Designing a nanobody against a Treponema hemerythrin

The target was a hemerythrin from an unclassified Treponema, possibly one domain of a larger protein. Hemerythrins are helical bundles that typically hold a pair of iron atoms.

Target sequence: MAFIEWSEQFSVDIASIDEQHRHLVELINKLHGAMMAKESHLVLDEIINELIAYTFVHFNTEEEFFSQFGYPEAENHMTEHRQFIEKVDSFHRDFVAKKIGVSVGILDFLTDWLKSHILNRDKAYGPFLRANMA

The binder was a nanobody of 120 residues, numbered sequentially rather than by an antibody scheme.

Starting sequence: QVQLVESGGGLVQAGGSLRLSCAASGSISNIQMMGWYRQAPGKQREVVATSFRGGSTFYADSVKGRFTISRDNDKNTVDLQMNNLKPEDTADYYCRALLLGPGYRILSYWGQGTQVTVSS

In silico complex, binder last:
Amino acid sequence: MAFIEWSEQFSVDIASIDEQHRHLVELINKLHGAMMAKESHLVLDEIINELIAYTFVHFNTEEEFFSQFGYPEAENHMTEHRQFIEKVDSFHRDFVAKKIGVSVGILDFLTDWLKSHILNRDKAYGPFLRANMA
Amino acid sequence: QVQLVESGGGLVQAGGSLRLSCAASGSISNIQMMGWYRQAPGKQREVVATSFRGGSTFYADSVKGRFTISRDNDKNTVDLQMNNLKPEDTADYYCRALLLGPGYRILSYWGQGTQVTVSS
């Protein structure tokens, strides 16, 4: 049983974006699994870097669509992206410095943030983007 | 300001290999990701491979196992080794850099592109 089970409630009905969302969920599940298996700090750092890298790609995909089609709530959505990047940057610095408990904190933050962001902010743009991409 | 210059494109027979290179110059200290995208005639531009600061990589499913992205920090280049090329790989290939700008904004820069043609 995966830590986060993909369900259709996460879908925004845009194939390229849904694919990216599925991969982000997969990466969170990978981090969780590595933590449960008590993998080394090096292995956890590799997974965290992989997740950060893919998040940059995903956010950029969304922001390009917002600019291309003039999404009215783009600035609010991009502000959430910047806040996430700032927070993850801070967690990652603490993790590299081997502060106690940081891996659990990263997982909790990523899980809560990505689920909320997908279910609330990304779902909100679905109808707008689908109408403009058709 | 970042400038990206691609090289290494050309004509190759199916099954052959090419190595693309992209050199970055300018304000390059904040580059977080460099990557290769491609655009075939009549198609949308798509990601091929990306290399993130710190060594993480991503590959499109269509190129996994055939293409390898690598970065040279001394030369500020990112290379794409393309093996076992297929006619479907024919496209203009573009280098891209994503930077973390002021206020944690994502800034994006593109190269001018290099043509890859794979003959059957």

The site was a helical surface where the target's hydrophobic Ala53, Phe56 and Ile85 lay among polar residues such as Asn60, Glu64 and Arg82. The binder's Gln32 in CDR1, Phe52 in CDR2 and Leu100 in CDR3 all rested against target Phe56. Every structure and change in binding described here was computed, not measured.

The first design modeled R96Q and I106T, both in CDR3, and predicted binding appeared about unchanged. Binder Arg96 had formed a salt bridge with target Glu64, whereas the glutamine hydrogen-bonded to target Asn60. Binder Ile106 had lain against target Ile85, whereas the threonine hydrogen-bonded to target Glu63. The binder's framework also gained contacts with target Gln68 and Phe69, while its Tyr104 left target Arg82. Gains and losses seemingly balanced, and the starting design remained the running best.

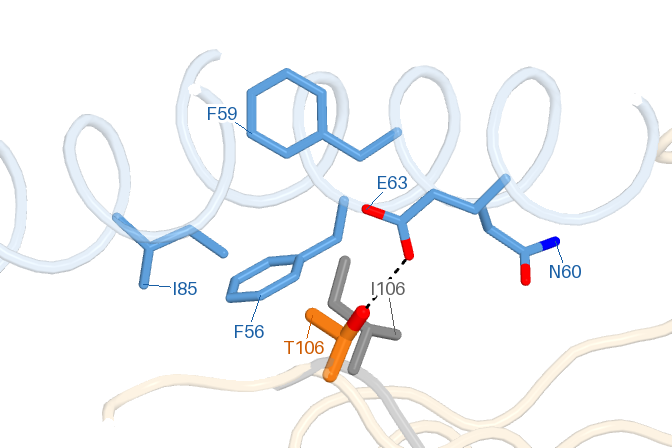
I106T is shown near target Phe56, Phe59, Asn60, Glu63 and Ile85, with the old side chain gray, the new one orange and target residues blue. Dashes in these pictures mark polar contacts in a single prediction; some don't hold up in repeat predictions, and the text doesn't count them.

With G54F and S56A in CDR2 and I106V in CDR3, predicted affinity fell far below the running best. Binder Gly54 had made no lasting contact, Ser56 had grazed target Glu46, Asn49 and Glu50, and Ile106 had touched target Ile85. The variant could not be placed reliably on the target, so the added ring, the missing hydroxyl and the shorter side chain could not be judged separately.

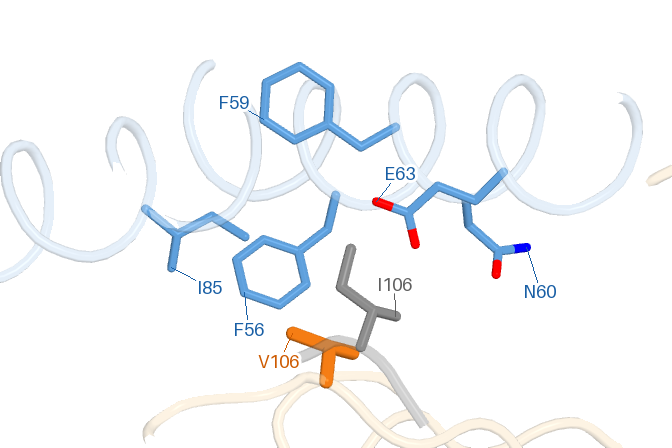
I106V is overlaid on the earlier design's pose, near target Phe56, Phe59, Asn60, Glu63 and Ile85.

The pair G54F and L99G, in CDR2 and CDR3, amounted to an upgrade in predicted binding. Neither position had held a steady contact. The new Phe54 just reached target Asn49, and Gly99 still had no partner. Elsewhere, binder Tyr104 gained target Asp89 and binder Ile106 gained target Phe59. The ring may have added useful surface, or the glycine may have let CDR3 settle closer. Both edits were carried forward as the running best.

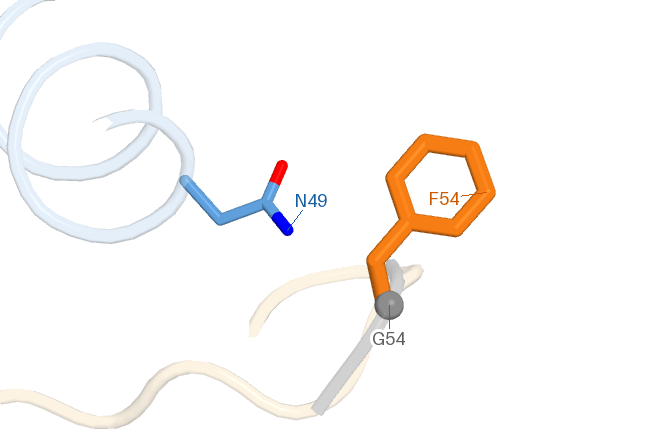
G54F is shown beside target Asn49.

With I28T in CDR1 and G99P and Y104L in CDR3, the modeled complex weakened greatly, and no dependable arrangement emerged. Binder Ile28 and Gly99 had lacked stable partners, but Tyr104 had spread across target Arg82, Ile85, Glu86 and Asp89. Leucine lacks the broad ring and hydroxyl that suit such a partly charged surface. Proline also restricts the backbone far more than glycine, so either CDR3 edit could have been responsible.

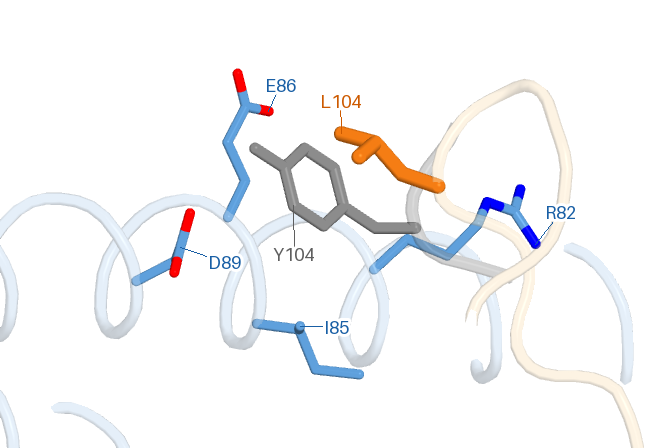
Y104L is overlaid on the earlier design's pose, near target Arg82, Ile85, Glu86 and Asp89.

A design with S56I in CDR2 and L100G and R105P in CDR3 was built from the running best, and was predicted to be much the weaker binder. Binder Ser56 had sat against target Glu50, and Leu100 had spanned target Phe56 and Ile85. Binder Arg105 had touched target Arg82 despite their like charges. The variant had no convincing placement. Any relief of that repulsion was plausibly outweighed by losing the leucine, stiffening the loop or putting a bulky hydrophobic group beside a glutamate.

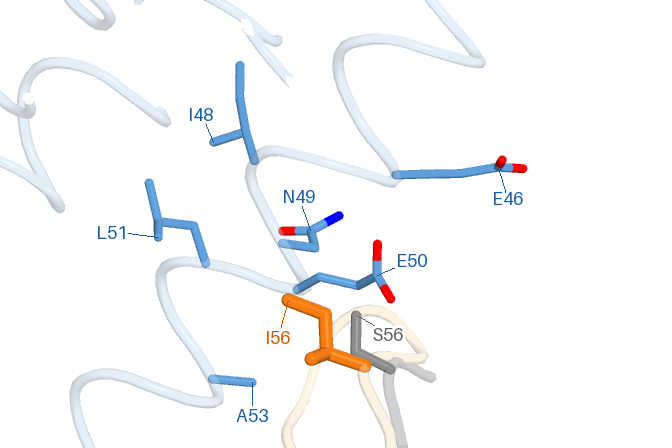
S56I is overlaid on the earlier design's pose, near target Glu46, Asn49, Glu50 and Ala53.

Modeled next were S56A and I106V, which appeared to impair predicted binding severely. Binder Ser56 had met target Glu50, and Ile106 had nestled against target Phe59, Asn60 and Ile85. The edits removed only a hydroxyl and a methyl group, yet the complex could no longer be modeled with confidence. The same pair had failed earlier, but which member mattered remained open.

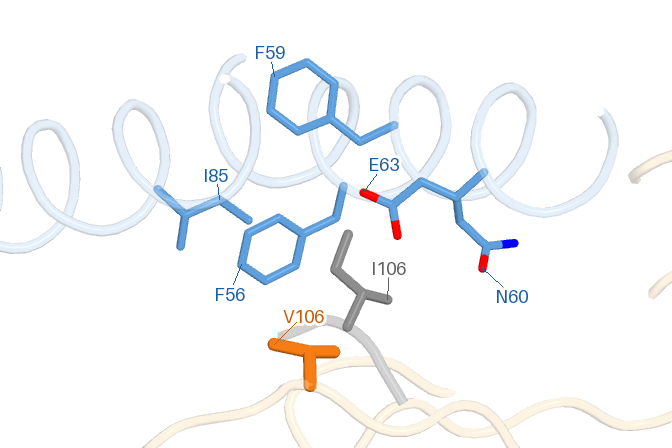
I106V is overlaid on the earlier design's pose, beside target Phe56, Phe59, Asn60, Glu63 and Ile85.

With F58T in CDR2 and G101T and G103S in CDR3, predicted affinity stayed about level with the running best. Binder Phe58 had leaned on target His23 and Tyr54, and the threonine gave up those contacts. Position 101 remained without a partner, and Ser103 brushed target Arg82 as the glycine had. This suggested that the aromatic contact at 58 was dispensable. The edits were not kept.

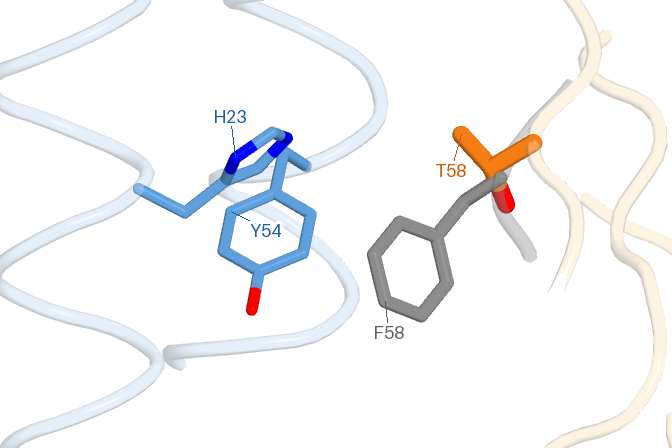
F58T is shown with target His23 and Tyr54.

The combination of S56N in CDR2 with R96H and I106N in CDR3 was a steep downgrade in predicted binding, and left the binder's position uncertain. Its Ser56 had contacted target Glu50, and its Arg96 had paired with target Glu64. Histidine is shorter and mostly uncharged, a poor substitute in a salt bridge. Asparagine at 106 put an amide where isoleucine had met target Phe59 and Ile85. Since a polar threonine had been tolerated there alongside R96Q, polarity alone was an incomplete explanation.

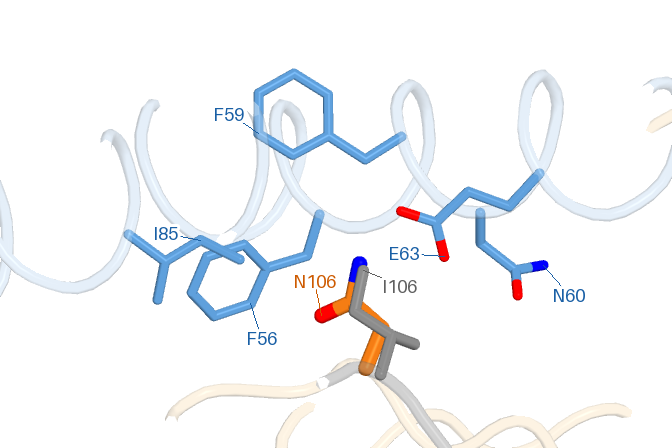
I106N is shown among target Phe56, Phe59, Asn60, Glu63 and Ile85.

Owing to Y104K and S108P, both in CDR3, the predicted complex became far weaker. Binder Tyr104 had covered target Arg82, Ile85, Glu86 and Asp89, while Ser108 had lightly touched target Asn60 and Glu64. Lysine might have paired with the acidic residues, but it also brought positive charge toward target Arg82, and proline may have distorted the base of the loop. No trustworthy structure was available to distinguish these possibilities.

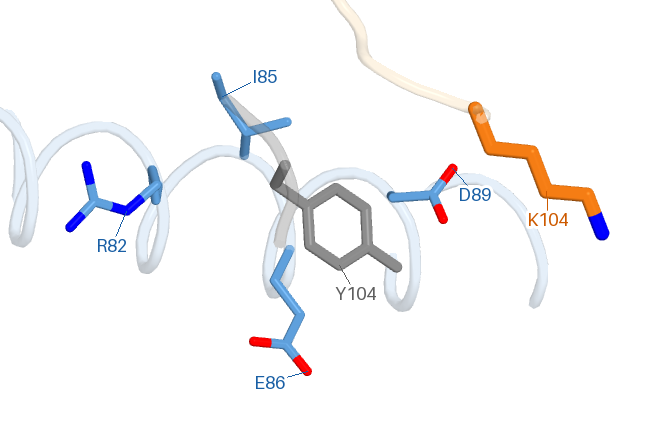
Y104K is overlaid on the earlier design's pose, near target Arg82, Ile85, Glu86 and Asp89.

A design with F58N in CDR2 and I106V and L107S in CDR3 was built from the running best, and was predicted to be much the stronger binder. Asn58 let go of target His23 and Tyr54. Val106 kept target Phe59 and Asn60 and exchanged Ile85 for Phe56. Ser107 grazed target Asn60, where the leucine had had no steady partner.

The binder also shifted. Its Asn30 reached target Phe56, its Gln32 reached target Ala53 and its Phe54 reached target Glu50. Its Arg96 lost the salt bridge to target Glu64, and its Tyr104 left target Ile85 and Asp89. A closer fit around target Phe56 probably outweighed those losses, though no single edit could be credited. Valine at 106 was evidently acceptable here, which cast suspicion on S56A in the earlier failures. All three edits entered the running best.

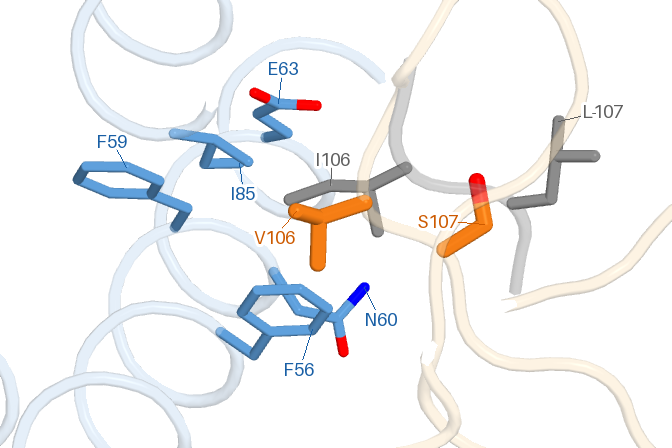
I106V and L107S are shown with target Phe56, Phe59, Asn60, Glu63 and Ile85.

Modeling L98V, G103A and S107T, all in CDR3, indicated a large loss of predicted binding. Binder Leu98 had lain across target Phe56, Val57 and Asn60, while Gly103 and Ser107 had only skimmed target Arg82 and Asn60, respectively. The variant found no reliable seat. Valine is shorter and branches nearer the backbone, so it may have failed to reach that patch, although the other edits could have crowded the loop.

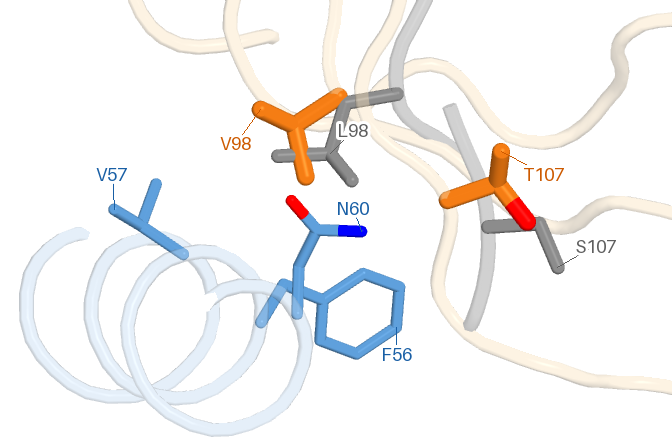
L98V and S107T are shown with target Phe56, Val57 and Asn60.

With F54L in CDR2 and L98A and V106I in CDR3, predicted affinity dropped far below the running best, and the binding geometry was unresolved. Binder Phe54 had covered target Asn49, Glu50 and Ala53, and Leu98 and Val106 had both pressed against target Phe56 and Asn60. Alanine would leave a gap at 98, leucine would offer less flat surface at 54, and isoleucine might no longer have fitted the shifted interface.

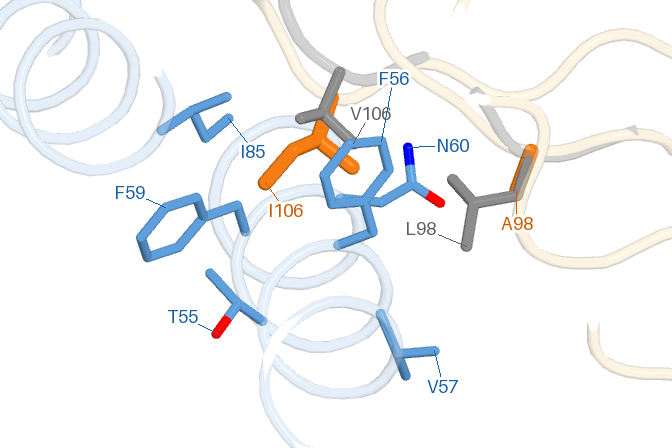
V106I and L98A are overlaid on the earlier design's pose, near target Phe56, Val57, Phe59, Asn60 and Ile85.

The CDR3 pair L98E and G99D was a major downgrade in predicted binding. Binder Leu98 had covered target Phe56 and Val57, and Gly99 had just touched target Phe56. No credible complex emerged. Burying carboxylates against hydrophobic side chains costs hydration, and nearby target Glu63 and Glu64 may have added repulsion. Like the other replacements of Leu98, this one also removed hydrophobic bulk.

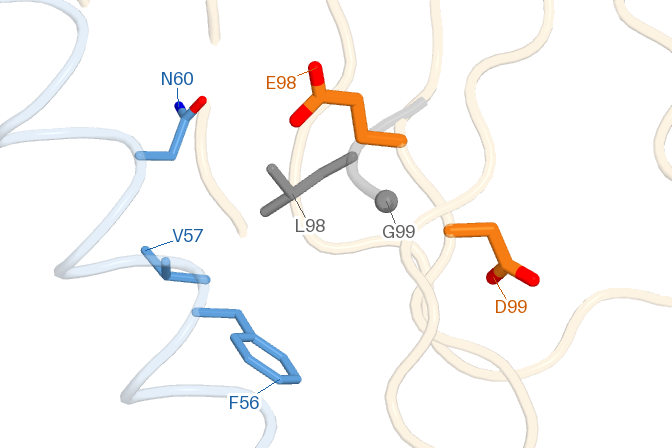
L98E and G99D are shown with target Phe56, Val57 and Asn60.

With F52R in CDR2 and Y104F and S107R in CDR3, the modeled complex weakened sharply. The binder adopted a different orientation. Its Phe52 had rested on target Ala53 and Val57, whereas Arg52 formed a salt bridge with target Asp89 and a hydrogen bond with target His92. Position 104 moved from target Arg82 to Val57, and Arg107 lost the serine's light touch on target Asn60. The new polar contacts apparently did not make up for abandoning the previous fit.

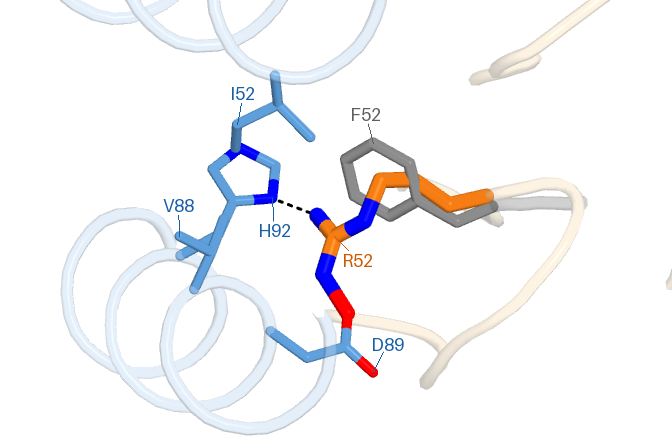
F52R is shown near target Ile52, Val88, Asp89 and His92, with the old binder overlaid on the new pose.

A design with F54G in CDR2 and G99T and G103S in CDR3 was built from the running best, and was predicted to bind far more weakly. Glycine removed the ring that had covered target Asn49, Glu50 and Ala53, and the other edits added side chains where glycines had skimmed target Phe56 and Arg82. The model could not place the variant with confidence. G103S had been tolerated before the binder shifted, making positions 54 and 99 the likelier causes.

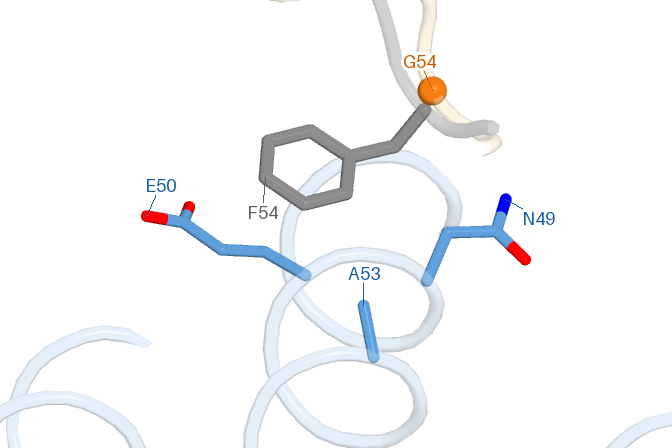
F54G is overlaid on the earlier design's pose, near target Asn49, Glu50 and Ala53.

The best design overall carried G54F, F58N, L99G, I106V and L107S. It was predicted to bind far better than the start, with moderate confidence in its interface.

Final sequence: QVQLVESGGGLVQAGGSLRLSCAASGSISNIQMMGWYRQAPGKQREVVATSFRFGSTNYADSVKGRFTISRDNDKNTVDLQMNNLKPEDTADYYCRALGLGPGYRVSSYWGQGTQVTVSS

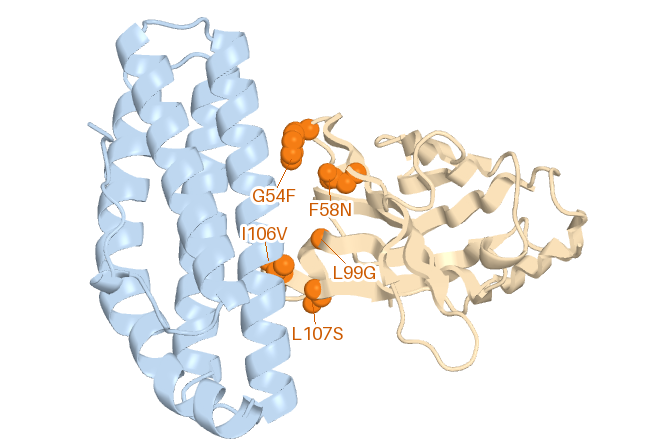
The whole final complex is shown with the target pale blue, the binder pale orange and side chains that differ from the start as orange spheres.

The predictions favored hydrophobic cover around target Phe56: leucines at binder positions 98 and 100 and valine at 106, flanked by Asn30 and Gln32. They favored aromatic rings at binder 52 and 54, together covering target Asn49, Glu50, Ala53 and Val57, and tyrosine at 104 against target Arg82. Polar partners completed the interface, with binder Arg96 and Ser108 hydrogen-bonding to target Asn60, and binder Arg105 pairing with target Glu63 while resting against Met78. Binder position 58 did not need a ring.

The predictions disfavored designs that shrank or charged binder Leu98, replaced Ser56, Phe54 or Gly99, put arginine at 52, or introduced proline into CDR3. Because edits always came in groups, these preferences were inferred from combinations, and none was established for a single residue.